Antibody edits against a Fibrella PKD domain-containing protein

Target, possibly a single domain of the protein: MKQLFALLLLLYSTTGCEPFNLERKNFADCKAPSATVATTVNRLQVNATLTNPNQEFRTIEWDFGDGRSLPQVGTKAAYLYDRPGTYTVRAKLTTVCSQTTTASRTVSVTE

Starting antibody Fv, numbered sequentially along each chain: VH: QVQLQESGPGLVKPSETLSLTCTVSGGSISSGYIYWTWIRQSPGKGLEWIGHIYYNGITKYNPSLKSRLTISIDTSKTQFSLKLSSVTAADTAIYYCVRYDRRRGLDIWGQGTMVTVSS VL: DIQMTQSPSSLSASVGDRVTITCQASQDVRDFVNWYQQKPGKAPKLLIYDADNLHTGVPSRFSGSGSGTDFTFTISSLQPEDIATYFCQHSYNGKFAFGGGTKVEIK

The two are predicted to dock like this:
Amino acid sequence: MKQLFALLLLLYSTTGCEPFNLERKNFADCKAPSATVATTVNRLQVNATLTNPNQEFRTIEWDFGDGRSLPQVGTKAAYLYDRPGTYTVRAKLTTVCSQTTTASRTVSVTE
Amino acid sequence: QVQLQESGPGLVKPSETLSLTCTVSGGSISSGYIYWTWIRQSPGKGLEWIGHIYYNGITKYNPSLKSRLTISIDTSKTQFSLKLSSVTAADTAIYYCVRYDRRRGLDIWGQGTMVTVSS
Amino acid sequence: DIQMTQSPSSLSASVGDRVTITCQASQDVRDFVNWYQQKPGKAPKLLIYDADNLHTGVPSRFSGSGSGTDFTFTISSLQPEDIATYFCQHSYNGKFAFGGGTKVEIK
């Protein structure tokens, strides 16, 4: 009775059939995400690169701040703006523990 | 000069996969401003955006269709395609392939192809 | 999801009349609203992009205005060839939605 109850608690806390200790160890050791956005600008063309990442991220999702861009994924992204102006380029970083942060950089583009 | 033409079966059985191809002629399929788009119009309804694809393979889908939808592009054949799985009568519509230019909107439309979902 | 509410659903006017159609977005879409004309049995044609820009080859009697949530499409002097259904569409944040359409007829 005691062992069955303790086993059920362990299974409930480890999500599904995974061993209890493995799930806790993995999530307890997660690092807070950090990185920097580097850009190059040529007229309306911007190339963005994630630099100085403190870990491998599960996903890196780019938004170019103009209300038109499709989400891009990866350590690099390129975007061609249709209007001159000042925009904030953002990289949403997601860790294997599903923690998120946003790194950003402002760019000015001209025709 | 740029022309778009839809092709594929006009009749699809319920629960099967609707599959269409758009052939782009008279211009390049690879451009930084262009999203290649699928739109449908059912009889008596307005226009419904299905989704679009950028030449590098990045897609955006209408959330109401996303779970059943795949849009693909083949730049060597100057074609892009639509697959919609598990169709029902609600998917009966005229399907358009359309060029979306971020500078101008949906500026070049195919003729449209009628797809009927029926037993 | 951002909805586009278009009014009226239909209208009837005389040749030479000023015709006004409106669209309201459920959220701020900046000026990312386009207008289309569709004649029976034909694909839609782009008339106005980004609220107030006339597409190449479109007659100057067509115009648009607005930003944020409220948008207006105007035909300054209705012509017989303008019998069609008109649609608004937003393109905000890489997603599209269309208004329900406005059928324009001649009295």
């Amino acid at each position: 009775m005691k062992q069955l109850f303790a086993l059920l608690l362990l299974l409930y806390s480890t999500t599904g059939c995974e061993p209890f200790n493995l799930e806790r160890k993995n999530f307890a050791d997660c690092k807070a995400p950090s990185a920097t956005v580097a850009t190059t600008v040529n007229r309306l063309q911007v190339n963005a690169t994630l630099t100085n990442p403190n870990q491998e991220f599960r996903t890196i999702e780019w938004d170019f701040g103009d209300g038109r861009s499709l989400p891009q994924v990866g350590t690099k992204a390129a975007y061609l703006y249709d209007r001159p102006g000042t925009y904030t380029v953002r990289a949403k970083l997601t860790t294997v523990c599903s923690q998120t942060t946003t790194a950003s950089r402002t760019v000015s583009v001209t025709e | 000069q740029v022309q778009l033409q839809e092709s594929g079966p006009g009749l699809v059985k319920p629960s099967e996969t609707l599959s269409l191809t758009c052939t782009v002629s008279g211009g390049s399929i690879s451009s930084g401003y262009i999203y290649w788009t699928w739109i449908r119009q059912s009889p008596g309804k307005g226009l419904e955006w299905i989704g679009h694809i950028y030449y590098n393979g990045i897609t955006k889908y209408n959330p109401s269709l996303k779970s059943r939808l795949t849009i693909s592009i083949d730049t060597s054949k100057t074609q892009f395609s639509l697959k919609l799985s598990s169709v029902t009568a609600a998917d009966t519509a005229i399907y358009y392939c359309v060029r979306y230019d971020r500078r101008r909107g949906l500026d070049i439309w195919g003729q449209g192809t009628m797809v009927t979902v029926s037993s | 999801d951002i909805q586009m509410t278009q009014s009226p659903s239909s209208l009837s006017a005389s040749v030479g009349d000023r015709v006004t159609i409106t669209c309201q977005a459920s959220q701020d879409v900046r000026d990312f609203v386009n207008w289309y004309q569709q004649k029976p049995g034909k694909a839609p044609k782009l008339l106005i992009y980004d609220a107030d820009n006339l597409h190449t080859g479109v007659p100057s009697r067509f115009s648009g205005s607005g930003s944020g949530t409220d948008f207006t499409f105007t035909i300054s002097s209705l012509q017989p060839e303008d019998i069609a259904t008109y649609f608004c569409q937003h393109s905000y944040n890489g997603k599209f939605a269309f208004g329900g359409g406005t059928k324009v007829e001649i009295k």

All structures and effects on binding come from modeling, and none has been checked by experiment.

1. Q: How does the variant with heavy-chain Tyr33Thr and Arg102Ile and light-chain Tyr92Phe fare against the starting design? A: About equally, by prediction, so the start remains the working design. Thr33 gives up contacts with target Leu80, Tyr81 and Asp82. Ile102 loses the side-chain hydrogen bonds to target Tyr79 and Leu80 and the salt bridge to Asp82. The binder shifts, however, and new packing on target Gly67, Leu70 and Pro71 may compensate.

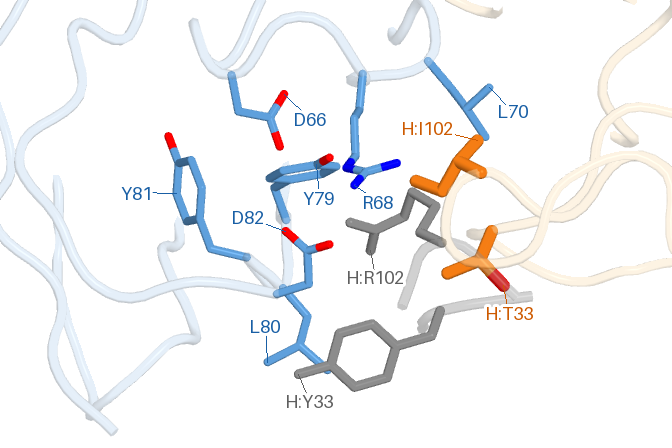
Heavy-chain Arg102Ile and Tyr33Thr, with old side chains gray, new ones orange, and target residues including Tyr79, Leu80 and Asp82 blue. Here and below, any dashes link polar atoms that lie close in one sampled model; the text follows the consensus of the predictions, so the two can differ.

2. Q: Do heavy-chain Tyr35Glu and light-chain Phe32Leu weaken the interaction? A: Yes, the predicted weakening is large, and both are discarded. Glu35 still touches target Leu70 but lacks the tyrosine's hydrogen bond to the target Arg68 backbone. Leu32 keeps its contacts with target Gly67 and Arg68, though an aliphatic side chain may suit arginine less well than a flat ring.

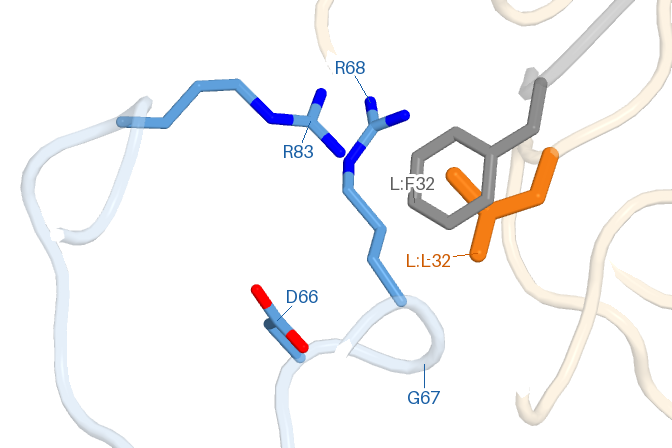
Light-chain Phe32Leu beside target Gly67 and Arg68.

3. Q: Which direction does binding move with heavy-chain Tyr33Leu and Arg102Phe? A: Downward in the model, so neither is kept. Leu33 has no stable contact. Phe102 rests against target Arg68, Leu70 and Tyr79, but cannot reproduce arginine's side-chain hydrogen bonds or salt bridge. Hydrophobic packing apparently falls short of replacing them here.

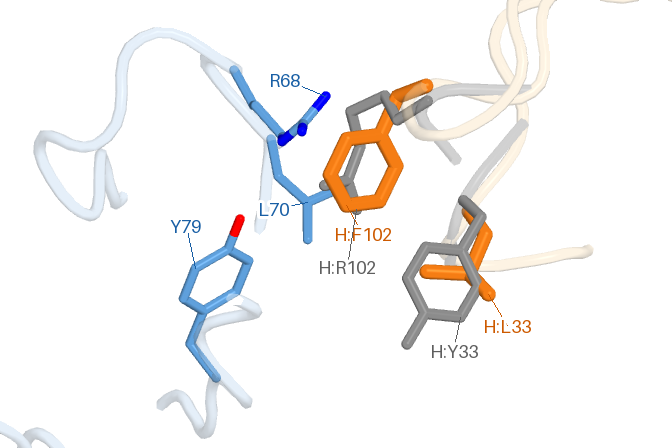
Heavy-chain Arg102Phe and Tyr33Leu near target Arg68, Leu70 and Tyr79, with the old binder laid onto the new pose.

4. Q: Would heavy-chain Arg102Ser with light-chain Ser91Thr and Asn93Ser make the binder better? A: Probably not; it is predicted to be worse and is dropped. Ser102 retains only a backbone hydrogen bond to target Arg68, likely being too short to reach further. The binder shifts, and heavy-chain Tyr33 loses target Tyr81 and Asp82. The light-chain edits alter few contacts.

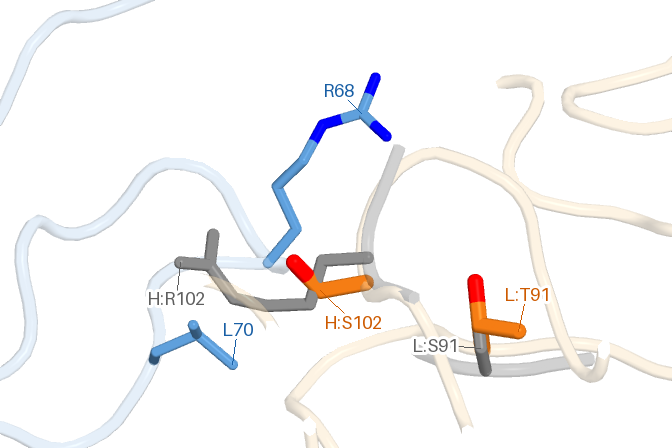
Heavy-chain Arg102Ser and light-chain Ser91Thr near target Arg68 and Leu70, with the old binder laid onto the new pose.

5. Q: How does the variant with heavy-chain Arg102Lys and light-chain Phe32Tyr compare with the working design? A: It is predicted to fare better and becomes the working design. Lys102, in CDR-H3, preserves the hydrogen bonds to target Tyr79 and the Leu80 backbone, while packing replaces the salt bridge to Asp82. Tyr32, in CDR-L1, adds a hydrogen bond to the target Asp66 backbone. Either edit could account for the gain.

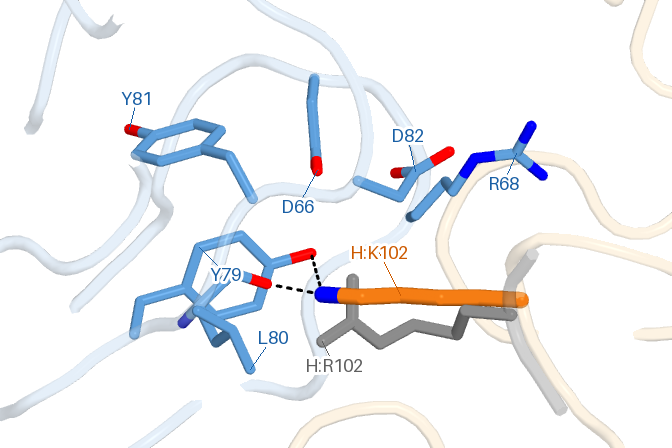
Heavy-chain Arg102Lys among target Arg68, Tyr79, Leu80 and Asp82.

6. Q: Do heavy-chain Tyr54Asp and Lys60Leu with light-chain Ser91Asp weaken the interaction? A: No, the modeled interaction tightens, and all three carry forward. In CDR-H2, Asp54 settles against target Leu70, which the tyrosine only grazed. Leu60 extends lysine's Leu70 contact to target Pro71, a plausible match of nonpolar surfaces. Asp91 adds a salt bridge to target Arg68. Their separate contributions are unknown.

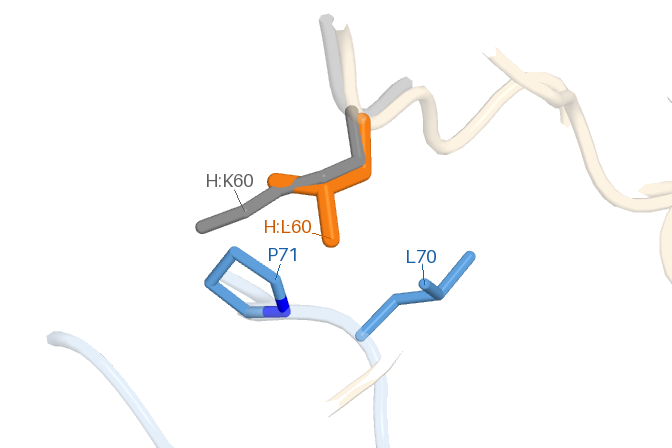
Heavy-chain Lys60Leu beside target Leu70 and Pro71.

7. Q: Which direction does binding move with heavy-chain Tyr35Trp and light-chain Asp91Thr? A: Nowhere; the prediction stays about flat, and the working design stands. Trp35 trades the hydrogen bond to target Arg68 for packing against it, and still covers Leu70. Thr91 forfeits the Arg68 salt bridge. The larger ring may offset these losses, or the lost bonds may matter little.

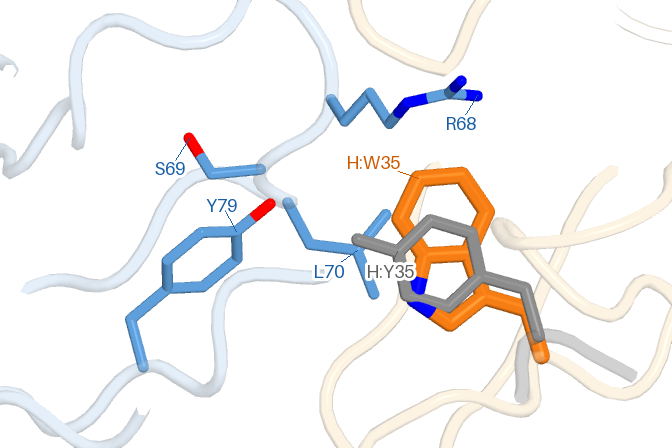
Heavy-chain Tyr35Trp beside target Arg68 and Leu70.

8. Q: Would light-chain Asp31Ser, Tyr32Phe and Asp50Tyr make the binder better? A: Probably not; the model rates it worse, and the edits are set aside. Removing the two aspartates removes their salt bridges to target Arg83, although Tyr50 still hydrogen-bonds to it. Light-chain positions 50 and 91 lose their bridges to target Arg68, and Phe32 cannot hydrogen-bond to target Asp66. Less negative charge facing two arginines is a likely cause.

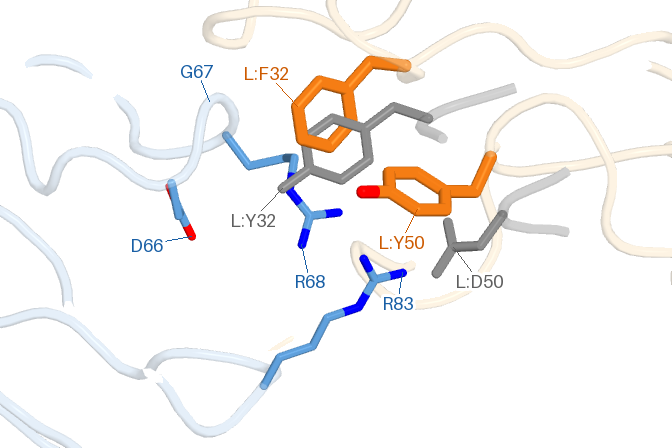
Light-chain Tyr32Phe and Asp50Tyr near target Asp66, Arg68 and Arg83.

9. Q: How does the variant with heavy-chain Asp54Tyr and Lys102Ile fare? A: Far worse, by prediction, so it goes no further. Tyr54 still meets target Leu70, but Ile102 abandons target Tyr79, Leu80 and Asp82, and heavy-chain Tyr35 loses its hydrogen bond to target Arg68. Isoleucine was tolerated in variant 1, so its cost may depend on the accompanying edits and pose.

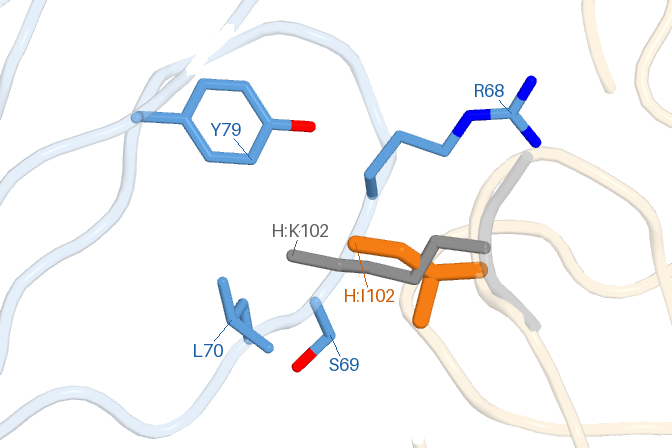
Heavy-chain Lys102Ile near target Arg68, Leu70 and Tyr79, with the old binder laid onto the new pose.

10. Q: Do heavy-chain Asp54Gly and light-chain Tyr32Trp weaken the interaction? A: Yes, sharply in the model, and neither is retained. Trp32 makes the same contacts as tyrosine, while Gly54 loses target Leu70. Heavy-chain Ile58 also leaves Leu70, and heavy-chain Tyr35 and Tyr100 lose hydrogen bonds to target Arg68. A more flexible loop or a bulkier ring could be disturbing these neighbors.

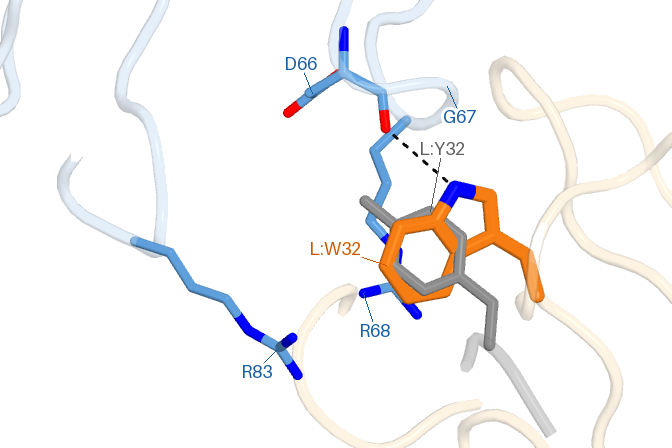
Light-chain Tyr32Trp beside target Asp66, Gly67 and Arg68.

11. Q: Which direction does binding move with heavy-chain Lys102Arg and light-chain Asp91Ser? A: Downward, as computed, so Lys102 and Asp91 stay. Arg102 regains its salt bridge to target Asp82, while Ser91 loses the one to target Arg68. The contacts alone do not explain why this exchange is unfavorable.

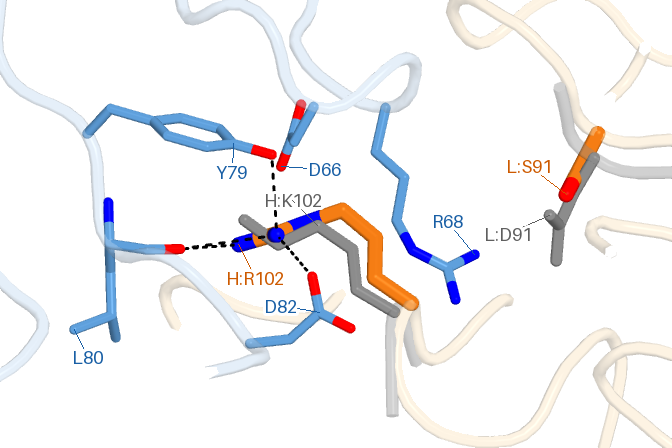
Heavy-chain Lys102Arg and light-chain Asp91Ser near target Arg68, Tyr79 and Asp82.

12. Q: Would light-chain Tyr32Phe and Lys95Pro make the binder better? A: Probably, yes; predicted binding improves, and this becomes the working design. Phe32 leaves target Asp66 and Gly67 and lies against both Arg68 and Arg83. Light-chain Asp50 and Asp91 lose their Arg68 salt bridges, and position 95 has no stable contact before or after. The contacts do not readily explain the gain, though proline may stiffen CDR-L3.

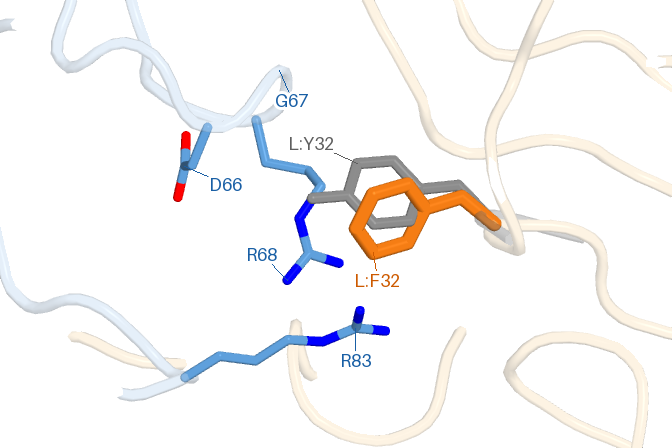
Light-chain Tyr32Phe near target Asp66, Arg68 and Arg83.

13. Q: How does the variant with heavy-chain Tyr35Asn and light-chain Asn93Ser fare? A: It is predicted to do much worse and is discarded. Ser93 preserves the backbone hydrogen bond to target Gly67. Asn35 loses the bond to target Arg68 and scarcely reaches Leu70. Together with the glutamate and tryptophan variants, this suggests that heavy-chain position 35 needs a large ring.

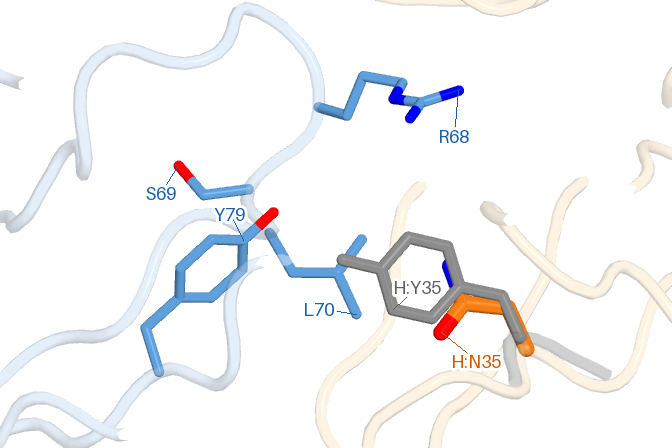
Heavy-chain Tyr35Asn near target Arg68 and Leu70.

14. Q: Do light-chain Phe32Leu and Pro95Val weaken the interaction? A: Yes, the computed loss is large, so the working design holds. Leu32 touches target Arg68 but not Arg83, and Val95, like proline, makes no lasting contact. Light-chain Asp50 and Asp91 regain their Arg68 salt bridges without rescuing the variant. The ring or the proline's rigidity may matter more.

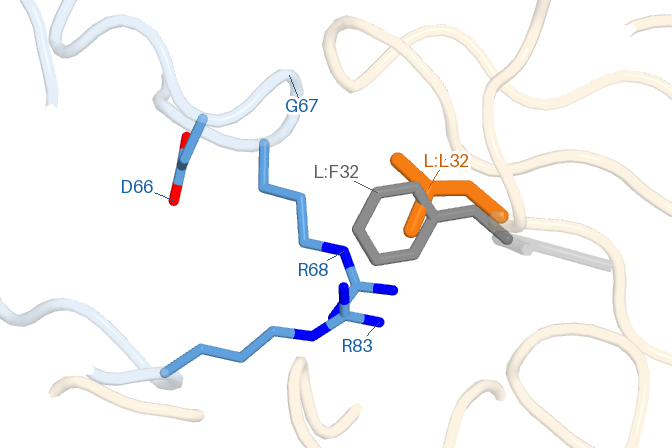
Light-chain Phe32Leu near target Arg68 and Arg83.

15. Q: Which direction does binding move with heavy-chain Tyr33Lys and light-chain Phe32His? A: Steeply downward in the prediction, and both are dropped. Lys33 keeps target Leu80 but loses Asp82. His32 replaces packing on both target arginines with a hydrogen bond to Arg68, and heavy-chain Leu60 slips off target Pro71. The smaller, more polar ring may be a poorer partner for arginine.

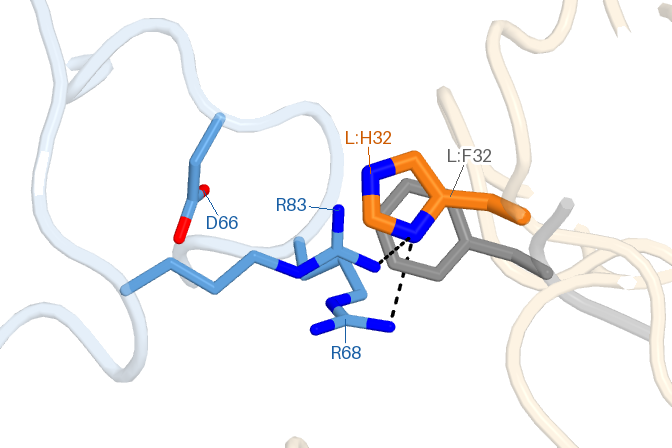
Light-chain Phe32His near target Arg68 and Arg83.

The best design is variant 12, predicted to bind far better than the start, with a confidently modeled interface. It carries heavy-chain Tyr54Asp, Lys60Leu and Arg102Lys and light-chain Ser91Asp and Lys95Pro.

Final sequence: VH: QVQLQESGPGLVKPSETLSLTCTVSGGSISSGYIYWTWIRQSPGKGLEWIGHIDYNGITLYNPSLKSRLTISIDTSKTQFSLKLSSVTAADTAIYYCVRYDKRRGLDIWGQGTMVTVSS VL: DIQMTQSPSSLSASVGDRVTITCQASQDVRDFVNWYQQKPGKAPKLLIYDADNLHTGVPSRFSGSGSGTDFTFTISSLQPEDIATYFCQHDYNGPFAFGGGTKVEIK

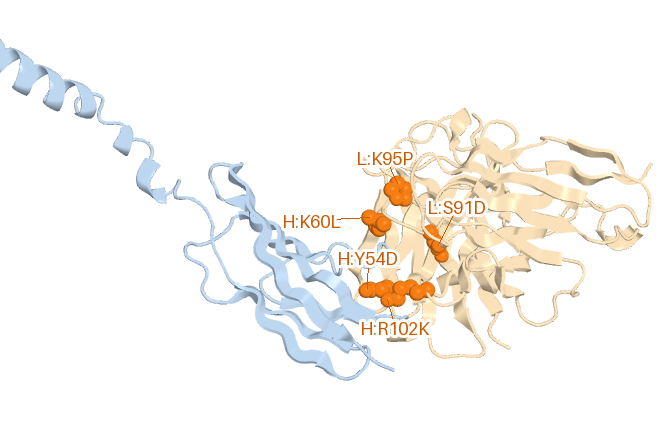
The final complex, with the target pale blue, the binder pale orange, and side chains that differ from the start as orange spheres.

What do the predictions favor against this target? Because edits came in groups, each preference is an inference. Around target Arg68 and Leu70, they favor a large aromatic at heavy-chain 35, with heavy-chain Asp54, Ile58 and Leu60 also covering Leu70. Toward target Tyr79, Leu80 and Asp82, they favor a long, positive hydrogen-bond donor at heavy-chain 102, lysine in the best design, supported by heavy-chain Tyr33.

On the light chain, they favor phenylalanine or tyrosine at 32 against target Arg68, and aspartates at 31 and 50 facing target Arg83. Light-chain Asp91 and Pro95 accompany gains without stable contacts in the final model, while light-chain 93 holds target Gly67 through its backbone.

The predictions argue against smaller polar residues at heavy-chain 35, and against leucine, histidine or possibly tryptophan at light-chain 32. They also discourage removing the acidic pair facing target Arg83 and, in most settings, placing an uncharged side chain at heavy-chain 102.